# Fitting a nanobody to a bacterial DUF5655 domain

A protein surface that mixes acidic and basic side chains, exposed hydrophobic groups and a glycine-rich loop poses a problem of balance: a binder must bury nonpolar area while compensating any polar groups it separates from water. The target here, a bacterial DUF5655 domain-containing protein, presents such a surface to a nanobody.

Target sequence: MLFDHLRDEVMRLDAGITQEVLKLYIAFKAETNFVDVVPQKSRLRLSLNMQFHELVDPKGIAKDVTNVGRWGNGDVEIGFSDLAQLPYIMGLIRQAFEKQMESALV

Starting nanobody: QVQLVESGGGSVQPGESLRLSCQASGRSLDGFGMAWYRQAPGKQRELVARIMEGGDTNYGDSAWGRFTISRDNTRNTVYLQMTSLNVEDTAVYYCNGVAFDEDDLDIEEDYWGRGTQVTVSS

Folding the sequences together gives this model.
Amino acid sequence: MLFDHLRDEVMRLDAGITQEVLKLYIAFKAETNFVDVVPQKSRLRLSLNMQFHELVDPKGIAKDVTNVGRWGNGDVEIGFSDLAQLPYIMGLIRQAFEKQMESALV
Amino acid sequence: QVQLVESGGGSVQPGESLRLSCQASGRSLDGFGMAWYRQAPGKQRELVARIMEGGDTNYGDSAWGRFTISRDNTRNTVYLQMTSLNVEDTAVYYCNGVAFDEDDLDIEEDYWGRGTQVTVSS
């Protein structure tokens, strides 16, 4: 199941990460949510809690939602529909996690 | 169908505070992500603050540290407390609400108020 693979990888980023299951989405939290997951019919929709211009995304798979009225915390939206994408998507998620941890420490 | 009505705008001097309110009608704000955006003349609309259903908040760069978004679901209302206002905060402020369709999570429904003018001038 695609979500189970994603959850396992996200939880491996750091022992302090917690999961919060809400009515319509699942949140992964460090100081606050760094990625939110909405299960959709054909994909998992991810929202990364970071500014779009801070993201390094050489394959260009993330959508800039900075000034768009869309459901989600943060400015980065990613669709995840193929397990083969997981290693690359984890690289993007790690950026959101590390950005949040940088803000909390410094 | 949801209607969002902003209020609390007006003219103030630099350094003063204002509280904006956004009253929703037609549907409960349960399940909504709520936000304030602003648009100054000749500029693109920009995010001021977001508050998610779970209470997590996110602030635009210009608002961080000075503005606070909050929600009161019992009053079906979202607030923006603005402090230390300056002339660059002059804009029309828009309330935004986004929810997923009750029958299809693939469909987002977004709602916008007509805006409330905030003018900061000396």
């Amino acid at each position: 199941m695609l979500f189970d693979h994603l959850r396992d990888e996200v939880m491996r980023l750091d022992a302090g990460i917690t999961q919060e299951v809400l009515k319509l989405y699942i949140a992964f939290k460090a100081e606050t949510n760094f990625v939110d997951v909405v299960p959709q019919k054909s994909r998992l929709r991810l929202s990364l809690n970071m500014q779009f211009h801070e993201l390094v995304d050489p394959k260009g798979i993330a959508k800039d939602v900075t000034n768009v009225g869309r459901w989600g915390n943060g400015d980065v939206e990613i669709g995840f529909s193929d397990l083969a994408q997981l290693p690359y998507i984890m690289g993007l998620i790690r950026q959101a996690f590390e950005k949040q941890m940088e803000s909390a420490l410094v | 169908q949801v209607q969002l009505v902003e209020s609390g705008g007006g003219s103030v001097q630099p350094g003063e505070s204002l509280r904006l309110s956004c009253q929703a009608s037609g549907r409960s704000l349960d399940g909504f992500g709520m936000a304030w955006y602003r648009q100054a003349p000749g500029k693109q609309r920009e995010l001021v603050a977001r508050i998610m259903e779970g209470g997590d908040t996110n602030y635009g760069d210009s608002a961080w540290g000075r503005f606070t978004i909050s929600r009161d679901n019992t009053r079906n209302t979202v607030y923006l407390q603005m402090t230390s206002l300056n002339v660059e905060d002059t804009a029309v402020y828009y309330c935004n609400g986004v929810a997923f369709d009750e029958d299809d999570l693939d469909i987002e429904e977004d709602y916008w108020g007509r805006g409330t003018q905030v003018t900061v001038s000396s």

All structures and binding effects described here are predicted by computation, and none has been measured in a laboratory. Residues are numbered sequentially along each chain, not by an antibody scheme, and belong to the nanobody unless labelled as the target's. Each variant is compared with the baseline, the best design so far.

1. D56E, in CDR2, ranks better and becomes the baseline. The starting design has no reliably modelled binding position, whereas E56 forms a salt bridge with target K29 and a hydrogen bond to target N33. The extra methylene may supply the necessary reach, despite the like charge of target E20 nearby.

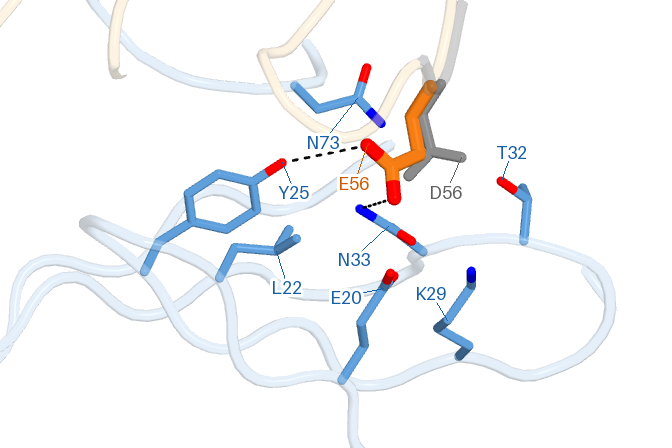
The D56E replacement, with the old side chain in gray, the new one in orange, and target residues including E20, K29 and N33 in blue. Only one of the repeated predictions is pictured each time, with dashes for its possible hydrogen bonds; the text follows the consensus of the predictions, so the two can differ.

2. G31F in CDR1 and R50L in CDR2 together rank far worse and are discarded. Previously G31 grazes target L24 and W71, while R50 bonds to the backbone of target G74 and pairs with target D75. Afterwards the nanobody cannot be placed with confidence. Removing a positive charge beside an aspartate is a plausible cause, but the two effects are not separated.

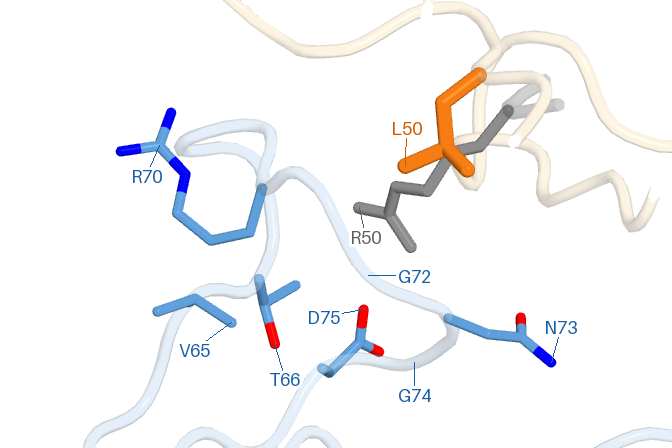
R50L beside target N73, G74 and D75.

3. With G33R in CDR1, the nanobody is predicted to bind more tightly, and the replacement is kept. Glycine only brushes target W71, whereas arginine lies against target G72 and donates a hydrogen bond to the backbone of target R70. Its guanidinium group probably suits the accessible carbonyls of this glycine-rich loop. R50, M52 and L105 also gain packing.

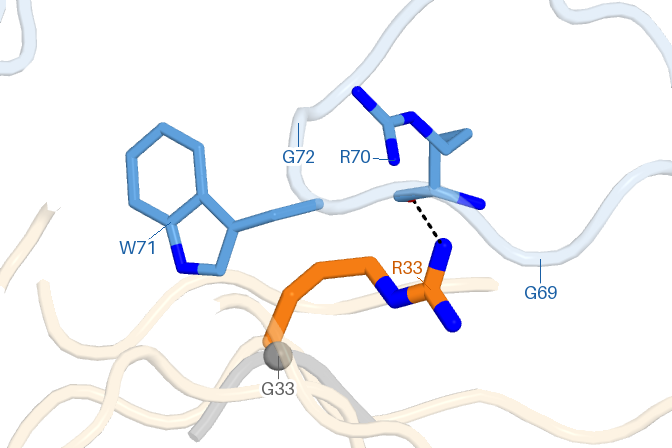
G33R with the target loop from G69 to G72.

4. V98A, in CDR3, improves the modelled interface and joins the baseline. Valine contacts target G69, R70 and W71, and alanine retains only the tryptophan. However, R33 gains a hydrogen bond to the backbone of target G69, the backbone of framework R45 bonds to target N67, and E108 meets target W71. The smaller side chain may let its neighbours settle closer.

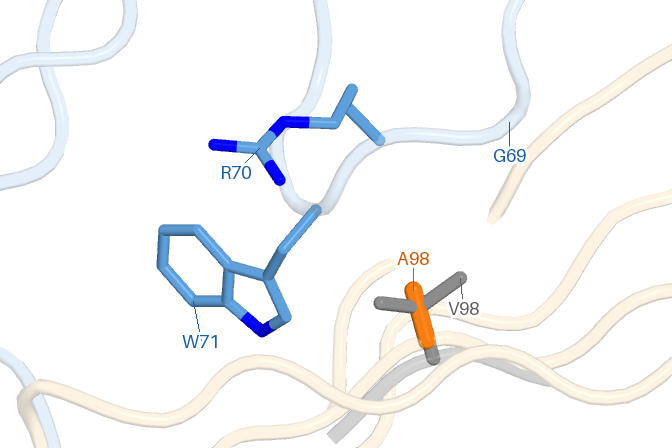
V98A next to target G69, R70 and W71.

5. R50K leaves computed binding about the same, so arginine stays. Lysine still touches target N73 but gives up packing with target G74 and the salt bridge with target D75, while N58 gains a bond to the backbone of target N73. That particular salt bridge appears dispensable, although a positive charge here may still matter.

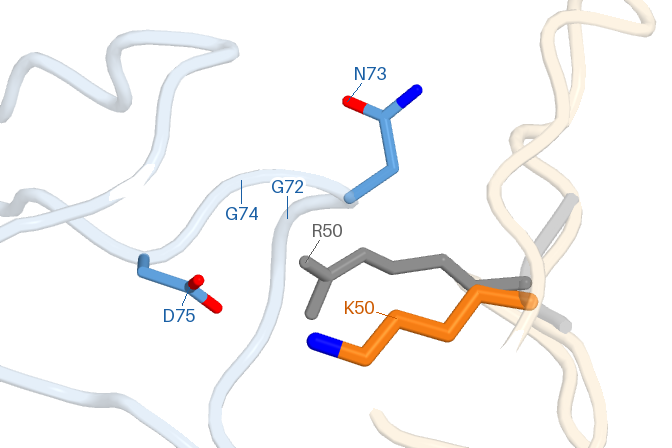
R50K with the target segment from G72 to D75.

6. Computed binding goes up with A99G in CDR3, which is carried forward. Both residues make only marginal contact with target W71, so the contacts do not explain the gain. Glycine may allow a more comfortable loop conformation.

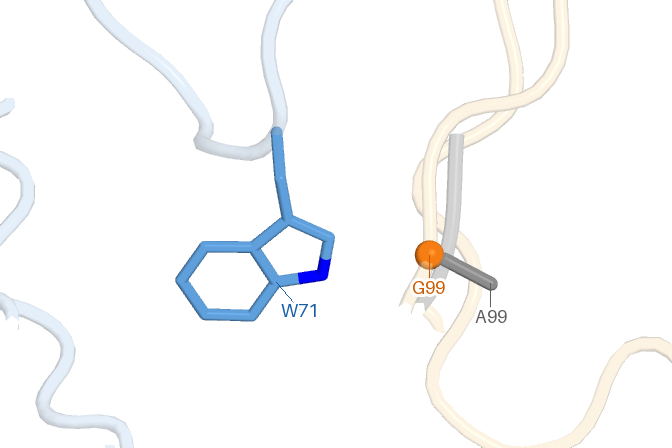
A99G near target W71.

7. G54D, in CDR2, ranks about the same and is not adopted. Glycine skims target L22 and Y25, whereas aspartate forms a salt bridge with target K29 but also approaches target E20. Attraction and repulsion may roughly cancel.

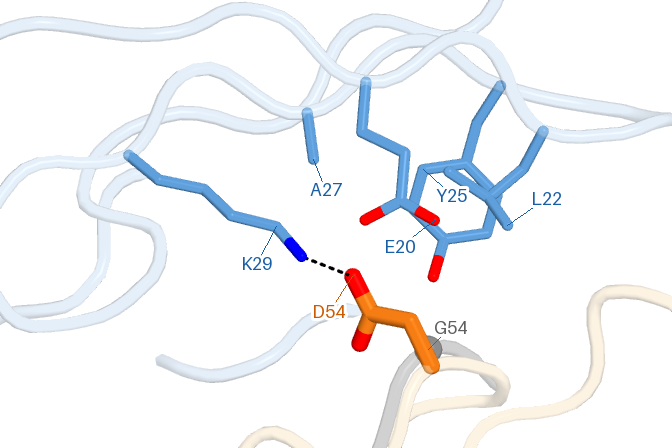
G54D among target E20, L22, Y25 and K29.

8. The CDR2 variant N58L is predicted to bind far more weakly, and asparagine remains. Leucine turns a glancing contact with target N73 into packing, but R50 loses its packing against target G74, and framework W112 leaves target G69. A branched hydrocarbon may fit poorly in this polar patch and displace its neighbours.

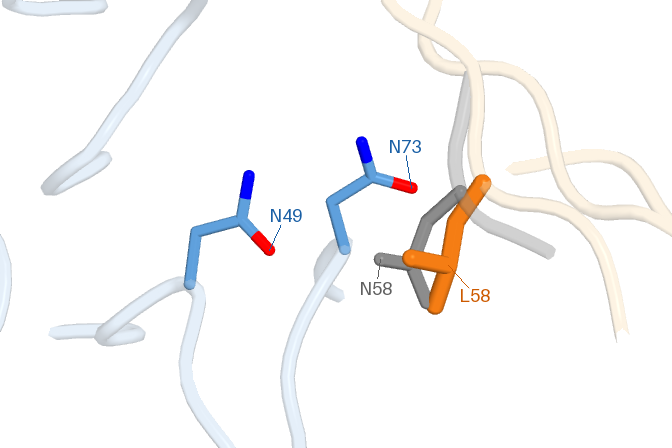
N58L beside target N49 and N73.

9. When G99N and L105Y are combined in CDR3, the modelled interface deteriorates sharply, and neither is kept. N99 scarcely reaches the target. Y105 preserves contact with target L24 and a backbone hydrogen bond to target Q40, but loses leucine's packing on target V38 and P39. A poorly fitting ring, the loss of glycine's flexibility, or both could be responsible.

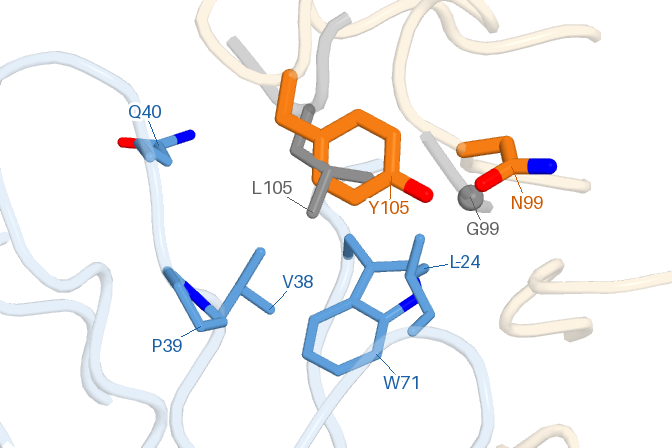
L105Y and G99N with target L24, V38, P39, Q40 and W71.

10. Pairing G31F with E56S makes little difference to computed binding, and the baseline stands. F31 exchanges glycine's backbone hydrogen bond to target W71 for packing on target K23 and L24. S56 exchanges the salt bridge with target K29 for a hydrogen bond to target T32. A gain may offset a loss, and the tolerance of F31 here points toward R50L as the problem in variant 2.

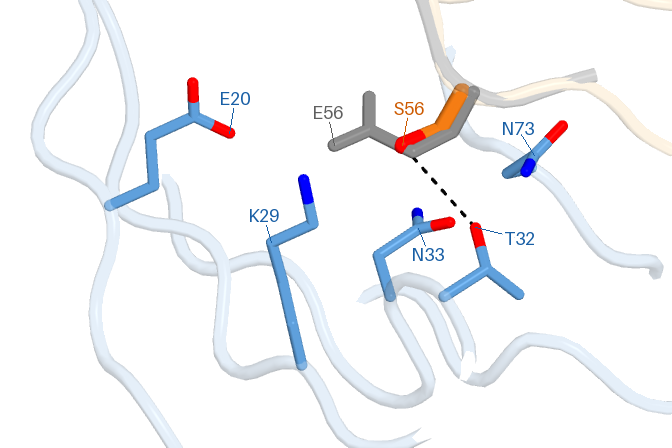
E56S near target K29, T32 and N33.

11. D110S, in CDR3, ranks level with the baseline and is set aside. Aspartate hardly touches target G69, while serine hydrogen-bonds to its backbone. The new bond may be worth little more than the bonds to water that it replaces.

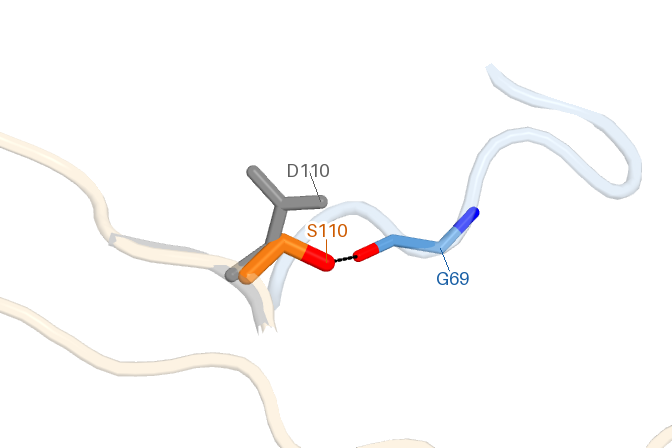
D110S beside target G69.

12. Computed binding goes down with E53K in CDR2, so glutamate is retained. Packing against target L22 disappears, and lysine only grazes target K23 and Y25. A positive charge may be unwelcome so near the target's lysine.

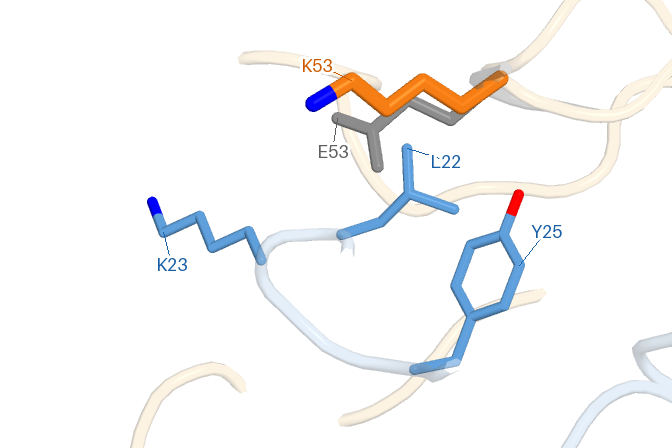
E53K with target L22, K23 and Y25.

13. R33A ranks far worse and is rejected. Alanine touches target W71 but cannot reproduce arginine's hydrogen bonds to the backbone of target G69, R70 and G72. R50 takes over some of these bonds, while framework Y37 and L47 lose contacts with target N67. This suggests that R33 helps position the whole binding face.

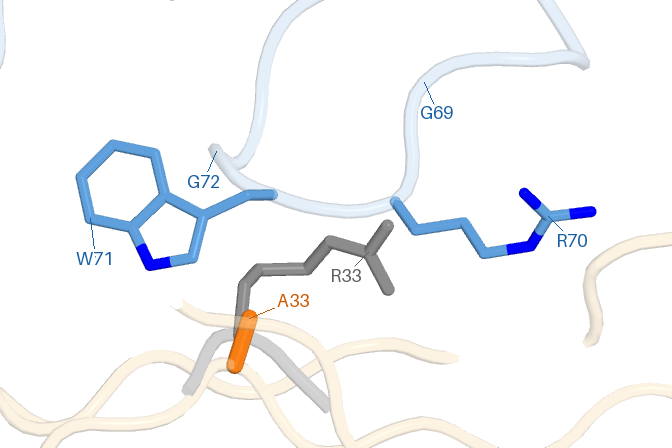
R33A against target G69, R70, W71 and G72.

14. The F32E variant, altered in CDR1, is predicted to bind more weakly and is dropped. Phenylalanine makes only slight contact with target W71, and glutamate makes no persistent contact, so the interface offers little explanation. The ring may instead support the nanobody's own loop.

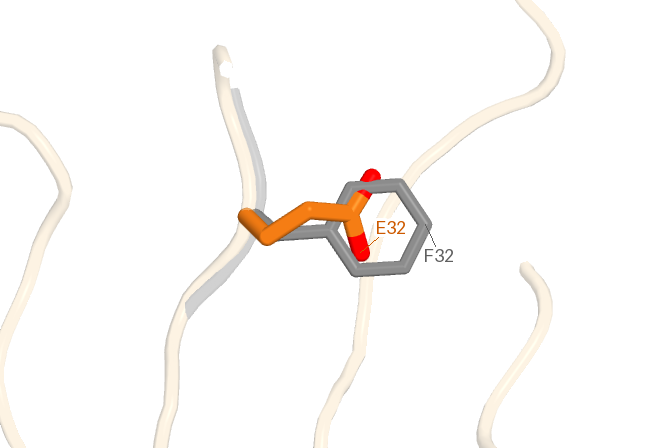
F32E, with no target residue close enough to be drawn.

15. D30N, also in CDR1, leaves the ranking essentially unchanged, and aspartate stays. The amide keeps the packing against target K23 but loses the salt bridge to it. This ion pair probably contributes little, as is common where water screens the charges.

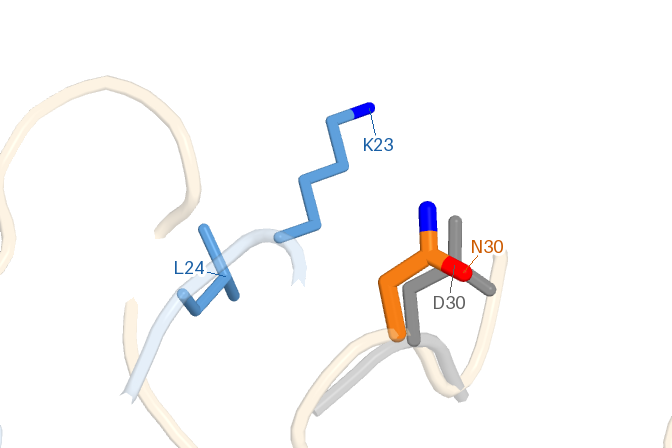
D30N near target K23 and L24.

16. With G31L and G54D together, the modelled interface improves, and both enter the baseline. L31 gives up glycine's backbone bond to target W71 and rests on target K23 and L24, while E53 gains a hydrogen bond to that tryptophan. D54 pairs with target K29 and packs against target E20 and L22, despite the charge on the former. Because G54D alone is neutral in variant 7, the gain probably requires L31, acting either alone or with D54.

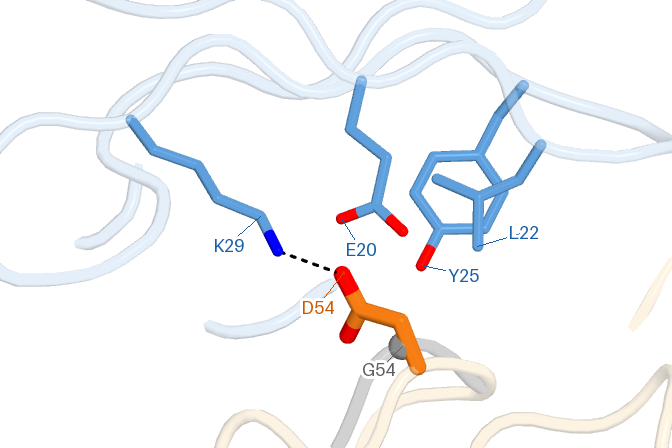
G54D alongside target E20, L22, Y25 and K29.

17. A98P ranks far worse, so alanine is kept. A98 sits against target W71, but with proline the model finds no dependable arrangement of the complex. Proline restricts the backbone and lacks an amide hydrogen, which may distort the base of CDR3.

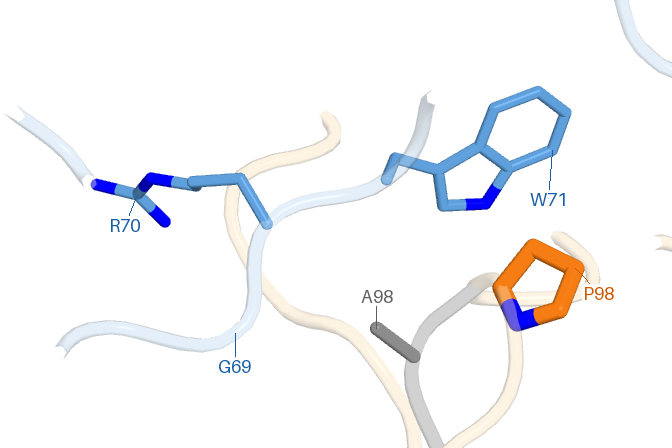
A98P with target G69, R70 and W71.

18. Computed binding falls steeply with R33Y, and the baseline is unchanged. Tyrosine packs against target Y25 and W71 but loses arginine's bond to the backbone of target R70, and framework R45 and L47 lose hydrogen bonds to target N67. As with alanine, new packing seems unable to replace arginine's bonding to the loop.

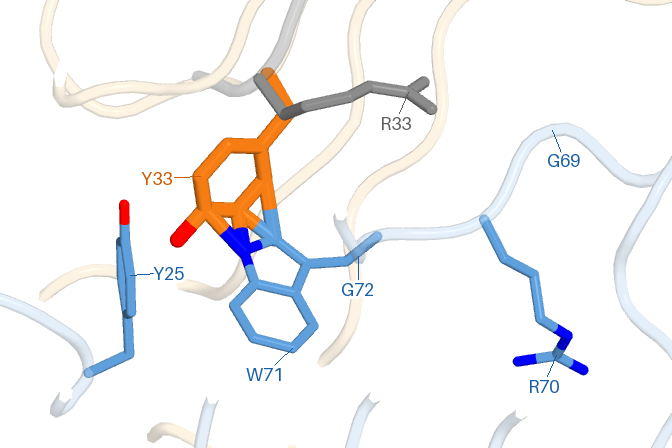
R33Y with target Y25 and the target loop from G69 to G72.

The best design is variant 16, which carries G31L, G33R, G54D, D56E, V98A and A99G. It ranks far better than the starting nanobody, and its interface is predicted with confidence.

Final nanobody: QVQLVESGGGSVQPGESLRLSCQASGRSLDLFRMAWYRQAPGKQRELVARIMEDGETNYGDSAWGRFTISRDNTRNTVYLQMTSLNVEDTAVYYCNGAGFDEDDLDIEEDYWGRGTQVTVSS

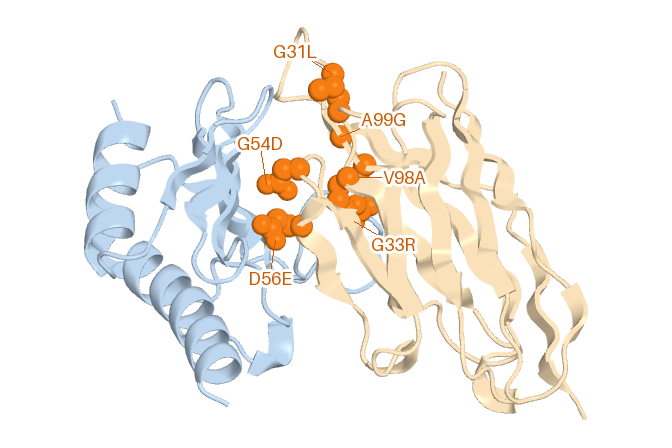
The final complex, with the target in pale blue, the nanobody in pale orange, and side chains that differ from the start as orange spheres.

The predictions favor a binder that surrounds the target loop from N67 to D75. Position 33 is best served by arginine, which bonds to the loop's backbone, and position 50 by a long positive side chain, either arginine or lysine. M52, A98, F100 and E108 enclose target W71, with alanine preferred at 98 and glycine at 99. Framework Y37, R45 and L47 hold target N67.

Beyond this loop, the favored design places leucines at 31 and 105 against target L24. Acidic residues face the target's basic ones: D54 and E56 meet target K29, E102 meets target K23, D104 meets target K41, and E108 meets target R45 and R70. The pairings made by E102, D104 and E108 are untested by replacement, and the charges at 30 and 110 appear optional.

The predictions argue against alanine or tyrosine at 33, proline at 98, leucine at 58 and probably at 50, lysine at 53, glutamate at 32, and the combination of N99 with Y105. They favor adding packing where it leaves the existing grip on the target's loop intact.